The site on this gammaproteobacterial DUF3168 domain-containing protein poses a mixed chemical problem. Its mostly helical surface sets a nonpolar stretch of methionine, alanine, leucine and proline beside acidic and amide side chains, which are costly to bury without polar partners.

Target: MSYEAQLHALLAPLLQGRLYPDVPPEPVIYPCAVYQQMGGQSVWFNEGSTPEQKHARVQLTVWADSRAQANTLIREIEDQVCAGLPTAESFGAAIAVHEPLLHKYGARLDFGLWYVDP

Starting antibody Fv: VH: QVQLVQSGAEVKKPGSSVKVSCKASGGSFSKRANIISWVRQAPGQGLEWMGGIVMNLGIENYAQKFQGRVTITADESTSTAYMELSSLRSEDTAVYYCARGKRARRLAVWGQGTTVTVSS VL: DIQMTQSPSSVSTSVGDRVTITCRASQDIYNKLAWYQQKPGKAPKLLIYDADKLQSGVPSRFSGSGSGTDFTLTISTLQPEDFATYYCQQNFGLEVTFGGGTKVDIK

All structures and effects on binding here are a prediction model's presumably reasonable guesses, not measurements. Numbering is sequential along each chain. Binder residues are marked VH or VL, and unmarked residues are the target's.

At the start, CDR-H1 faces Glu76 and Asp79, CDR-H2 spans Leu14 and Glu76, and CDR-H3 reaches Pro13, Gln80 and Ala83. VL covers the target's N-terminal end. Each variant is built on the template, the best design so far, and compared with it.

## Variant 1

VH E60S/R105M with VL Y30I scores far below the starting design. In the template, VH Glu60 hydrogen-bonds to Gln16 through its backbone, VH Arg105 rests against Pro13, and VL Tyr30 covers Met1 and Ala5. The variant cannot be placed reliably, and no single swap can be blamed.

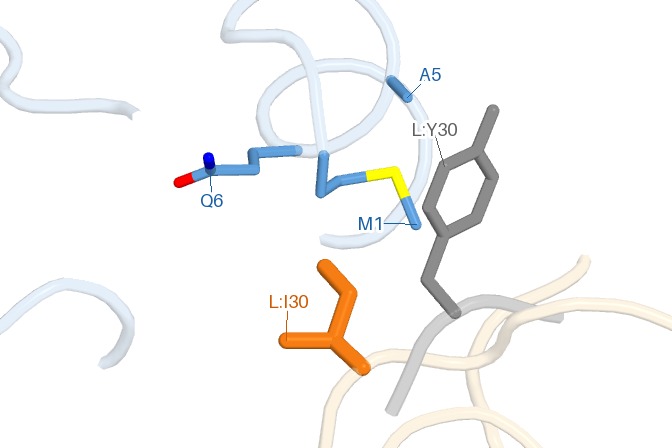
VL Y30I near Met1, Ala5 and Gln6, with the old side chain gray, the new one orange and target residues blue. The close-ups each come from a single predicted structure, whose polar contacts are dashed; the discussion ignores those that don't recur across predictions.

## Variant 2

VL V96R, in CDR-L3, is predicted to be very damaging. VL Val96 has no consistent target contact, yet replacing it leaves the binding mode uncertain. A long, charged side chain may disturb the loop or the pairing of VH and VL.

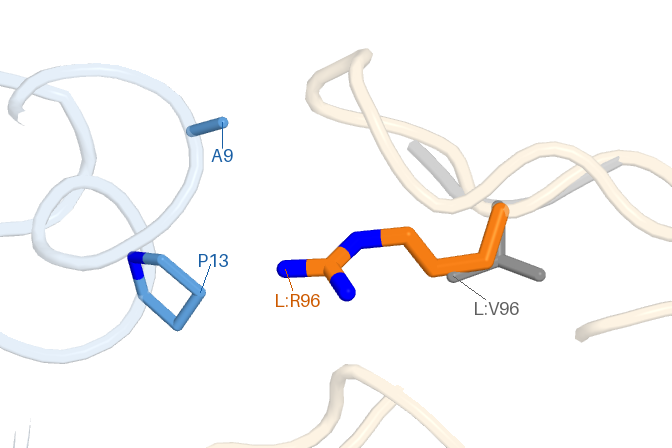
VL V96R laid onto the template's pose, with Ala9 and Pro13.

## Variant 3

With VH I35V/N56H, the modelled interface deteriorates sharply. VH Ile35 only grazes Pro13, whereas VH Asn56 hydrogen-bonds to Glu76. The variant has no dependable pose. Histidine may fit poorly beside the carboxylate, but the two effects cannot be separated.

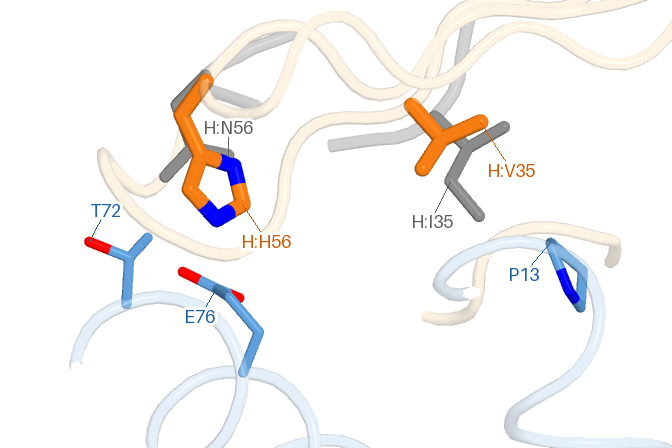
VH I35V/N56H laid onto the template's pose, with Pro13, Thr72 and Glu76.

## Variant 4

VH K31L/I59L with VL N31G is expected to be a much weaker binder. VH Lys31 and VL Asn31 merely brush the target, while VH Ile59 lies against Leu14 and Gln16. No convincing complex emerges, so altered branching or a loop loosened by glycine remain only possibilities.

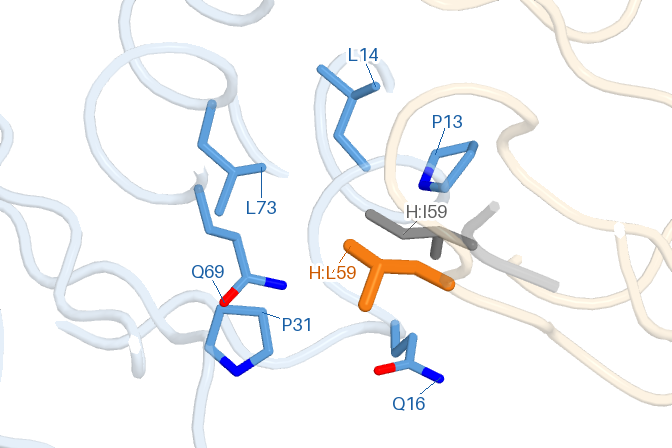
VH I59L with Pro13, Leu14, Gln16 and Leu73.

## Variant 5

VH N56S with VL L94I is predicted to be advantageous. VH Ser56 keeps the hydrogen bond to Glu76 with a shorter side chain. VL Ile94 extends leucine's contact with Ala12 to Gln16 and Gly17, suggesting that its branching suits this target loop. Either swap could be responsible, and both enter the template.

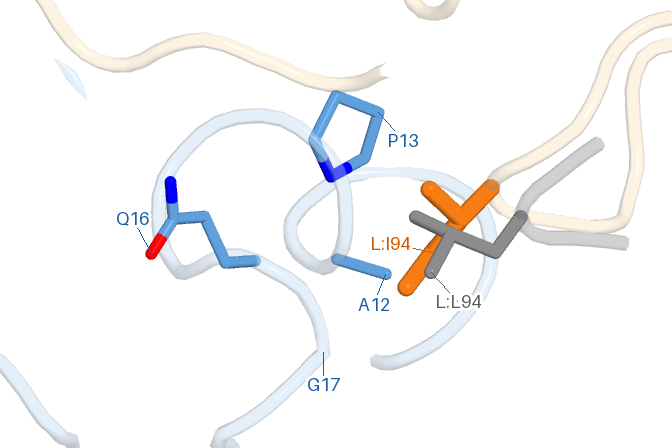
VL L94I with Ala12, Pro13, Gln16 and Gly17.

## Variant 6

VH R32K/I35V with VL Y30P scores far below the template. The swaps alter the salt-bridge partner of Asp79, a marginal contact with Pro13, and the ring over Met1 and Ala5. Lysine has less reach than arginine and proline constrains the backbone, but without a trustworthy pose the cause stays open.

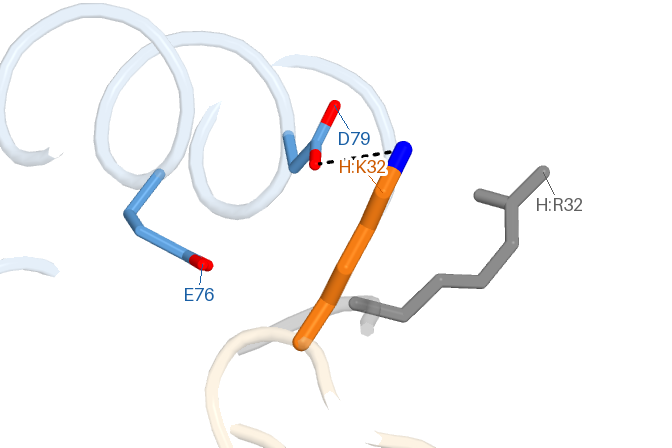
VH R32K beside Glu76 and Asp79.

## Variant 7

The modelled interface improves with VL Y30N. Asparagine retains Met1 but gives up Ala5. VL Asp28 and VL Phe92 pick up Met1, and VL Gly93 forms a backbone-to-backbone hydrogen bond with Ala9, although some packing elsewhere is lost. Removing the bulky ring perhaps lets VL settle against the helix. The swap is kept.

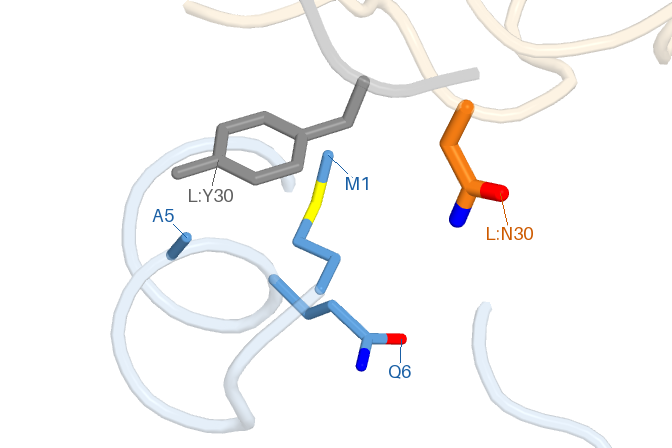
VL Y30N with Met1, Ala5 and Gln6.

## Variant 8

VH R32Y/V54W/E60N is predicted to be harmful. VH Tyr32 lies along Thr72, Arg75 and Glu76 but cannot replace the salt bridge to Asp79. VH Trp54 keeps Leu14 and adds Glu76, and VH Asn60 preserves the backbone bond to Gln16. VL Gly93 loses its bond to Ala9. The added aromatic packing apparently fails to repay the lost polar interactions.

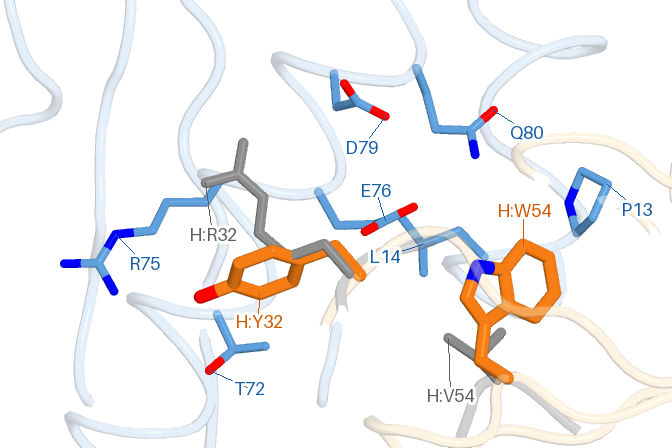
VH R32Y/V54W with Leu14, Thr72, Arg75, Glu76 and Asp79.

## Variant 9

VH R32T alone is expected to give a weaker binder. Threonine still touches Asp79, but the salt bridge goes, as does the bond from VH Ser56 to Glu76. Simple contact seems a poor substitute for a long, positive side chain at this acidic patch.

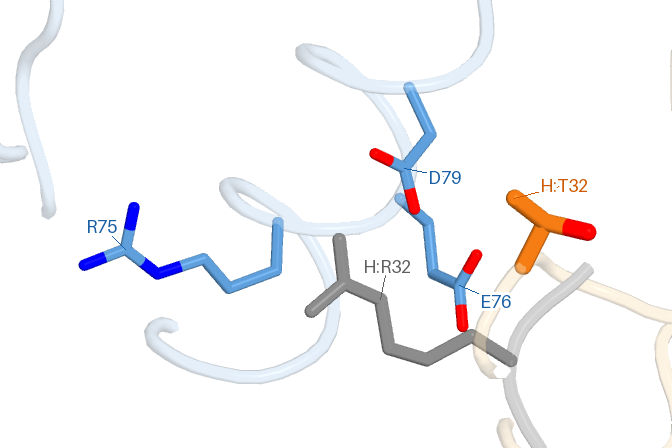
VH R32T with Arg75, Glu76 and Asp79.

## Variant 10

VH I59T/R103H scores above the template. VH Thr59 keeps isoleucine's packing against Leu14 and Gln16 and adds a hydrogen bond to the Leu14 backbone, a plausible benefit of combining a methyl with a hydroxyl. VH His103 stays on Ala83 but here lacks arginine's backbone bond to Gln80. VH Leu57 gains contact with Leu14 and Glu76. Both swaps carry forward, their separate shares unknown.

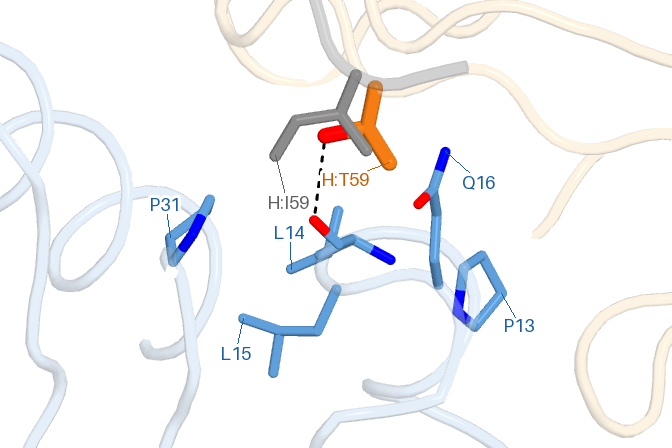
VH I59T with Pro13, Leu14, Leu15 and Gln16.

## Variant 11

VL N30I is predicted to be tolerated, with no clear gain. Isoleucine reaches beyond Met1 to Ala5 and Gln6, but VL Asp28 leaves Met1, and VL Lys32 trades its bond to the Gly84 backbone for one to Gln6. These and other shifts appear to cancel, and the template keeps asparagine.

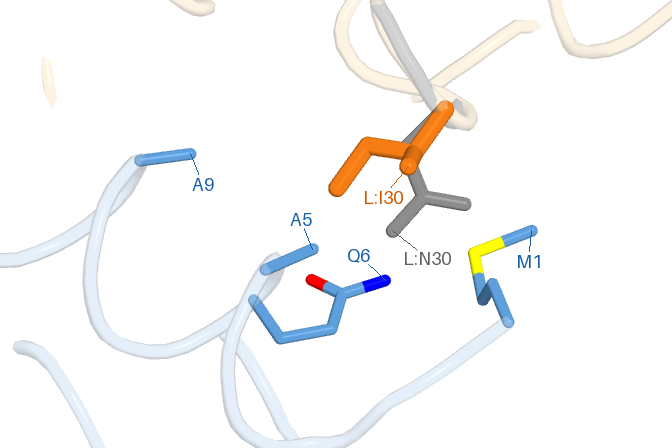
VL N30I with Met1, Ala5, Gln6 and Ala9, the template laid onto the variant's pose.

## Variant 12

VH R105V with VL I94R is predicted to be severely harmful. Both original residues touch Pro13, and VL Ile94 also meets Ala12 and Gln16. No reliable pose results. Arginine may be ill suited to replacing that aliphatic contact, though the shortened CDR-H3 side chain could equally matter.

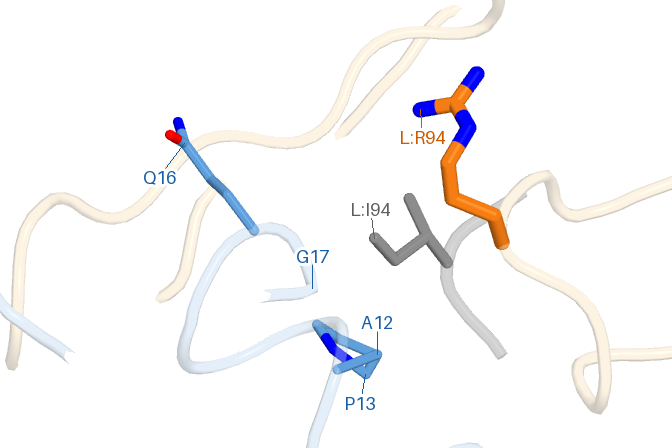
VL I94R laid onto the template's pose, with Ala12, Pro13, Gln16 and Gly17.

## Variant 13

The modelled interface deteriorates with VH R32D. The salt bridge to Asp79 disappears, and aspartate finds no lasting contact. A short carboxylate is probably repelled by Glu76 and Asp79.

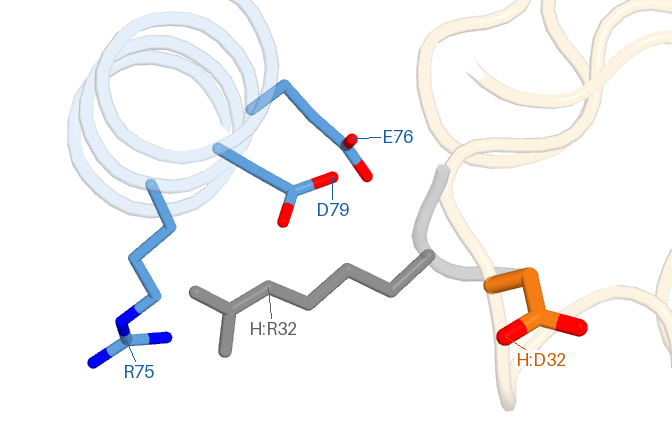
VH R32D with Arg75, Glu76 and Asp79.

## Variant 14

VH R32G/L57Y is expected to bind far more weakly. Glycine removes the partner of Asp79, while tyrosine replaces a leucine nestled among Leu14, Thr72, Leu73 and Glu76. Crowding may compound the lost charge, but the predicted complex is too uncertain to show it.

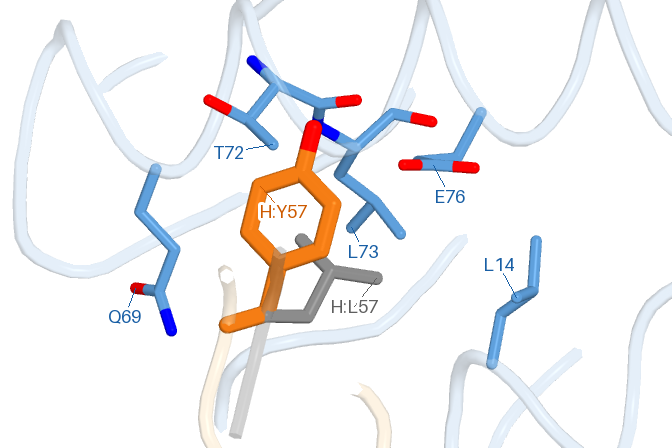
VH L57Y laid onto the template's pose, with Leu14, Thr72, Leu73 and Glu76.

## Variant 15

VH A33S/R106W with VL K32F is predicted to be helpful. VH Ser33 retains the backbone bond to Glu76 and adds a hydrogen bond to Asp79. VL Phe32 exchanges lysine's bond to the Gly84 backbone for packing against Ala9 and Leu10, a nonpolar surface that should suit a ring. VH Arg105 moves from Pro13 to Leu10. VH Arg106 only skims Ala83, and its replacement makes no stable contact. All three swaps join the template, none tested alone.

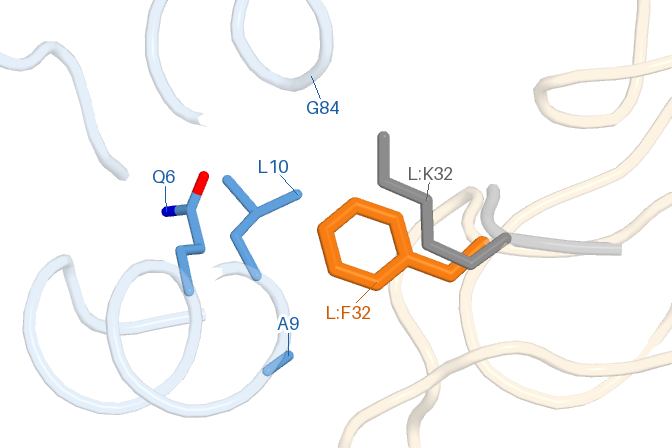
VL K32F with Gln6, Ala9, Leu10 and Gly84.

## Variant 16

VH S56H with VL I94T scores far below the template. VH His56 touches Thr72 instead of bonding to Glu76, and VL Thr94 keeps Ala12 but loses Pro13 and Gln16. VH Arg32 also comes close to the like-charged Arg75. Any of these changes could contribute.

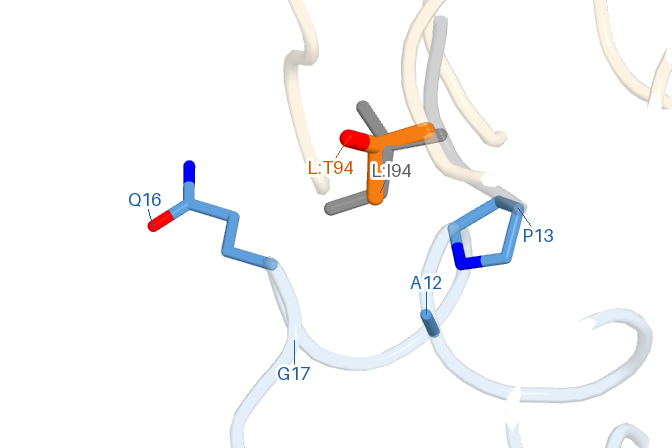
VL I94T with Ala12, Pro13, Gln16 and Gly17.

## Variant 17

VH A104T, in CDR-H3, is predicted to be damaging. Alanine and threonine both scarcely reach Gln80. Among nearby shifts, VH Arg105 returns from Leu10 to Pro13 and VH His103 gains Asp79, but the contacts do not clearly explain the decline.

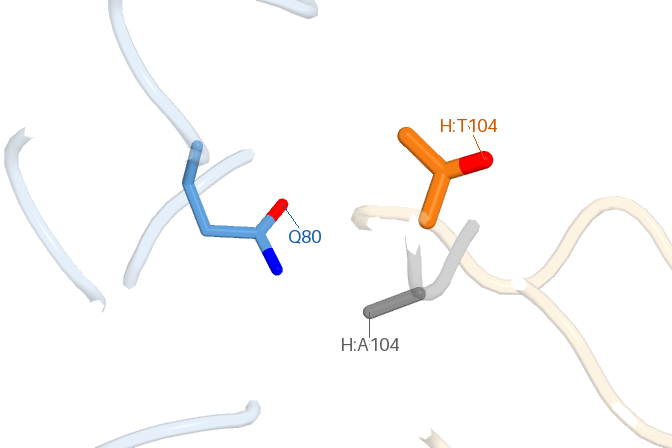
VH A104T beside Gln80.

## The resulting design

Variant 15 is the best overall and scores far above the start. It carries VH A33S/N56S/I59T/R103H/R106W and VL Y30N/K32F/L94I, and its interface is predicted with confidence.

Final sequence: VH: QVQLVQSGAEVKKPGSSVKVSCKASGGSFSKRSNIISWVRQAPGQGLEWMGGIVMSLGTENYAQKFQGRVTITADESTSTAYMELSSLRSEDTAVYYCARGKHARWLAVWGQGTTVTVSS VL: DIQMTQSPSSVSTSVGDRVTITCRASQDINNFLAWYQQKPGKAPKLLIYDADKLQSGVPSRFSGSGSGTDFTLTISTLQPEDFATYYCQQNFGIEVTFGGGTKVDIK

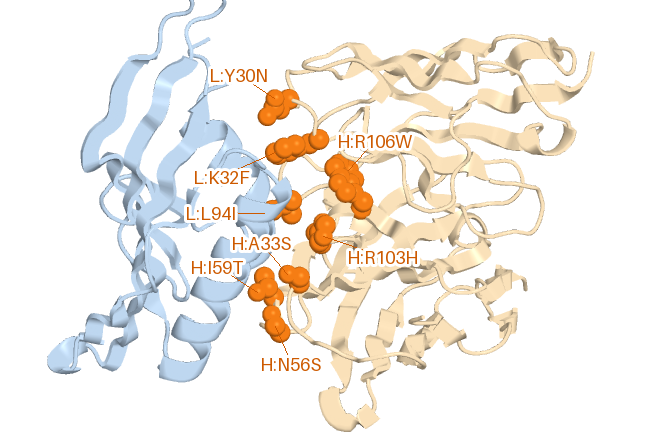
The whole final complex, with the target pale blue, the binder pale orange and side chains that differ from the start as orange spheres.

## What the target wants

At Glu76 and Asp79, the predictions favor a long cation supported by small hydrogen-bond donors. VH Arg32 has the firmest evidence, since both single replacements score lower. VH Ser33 and VH Ser56 have support only in combination with other swaps.

Along the nonpolar stretch, the favored design sets VH Val54 and VH Leu57 against Leu14, VL Ile94 against Ala12 and Pro13, and the rings of VL Phe32 and VL Phe92 around Ala9. Exposed target backbone finds partners in VH Thr59, VH Asn61 and VL Gly93, while VH His103 covers Gln80 and Ala83. Near Met1, VL position 30 appears to prefer something smaller than tyrosine, with asparagine and isoleucine about equal.

The predictions argue directly against threonine or aspartate at VH 32, arginine at VL 96 and threonine at VH 104, the last two despite little or no target contact. Histidine at VH 56, valine at VH 35 and polar replacements at VL 94 recur in much lower-scoring variants, always alongside other swaps, so they are best avoided until tested alone.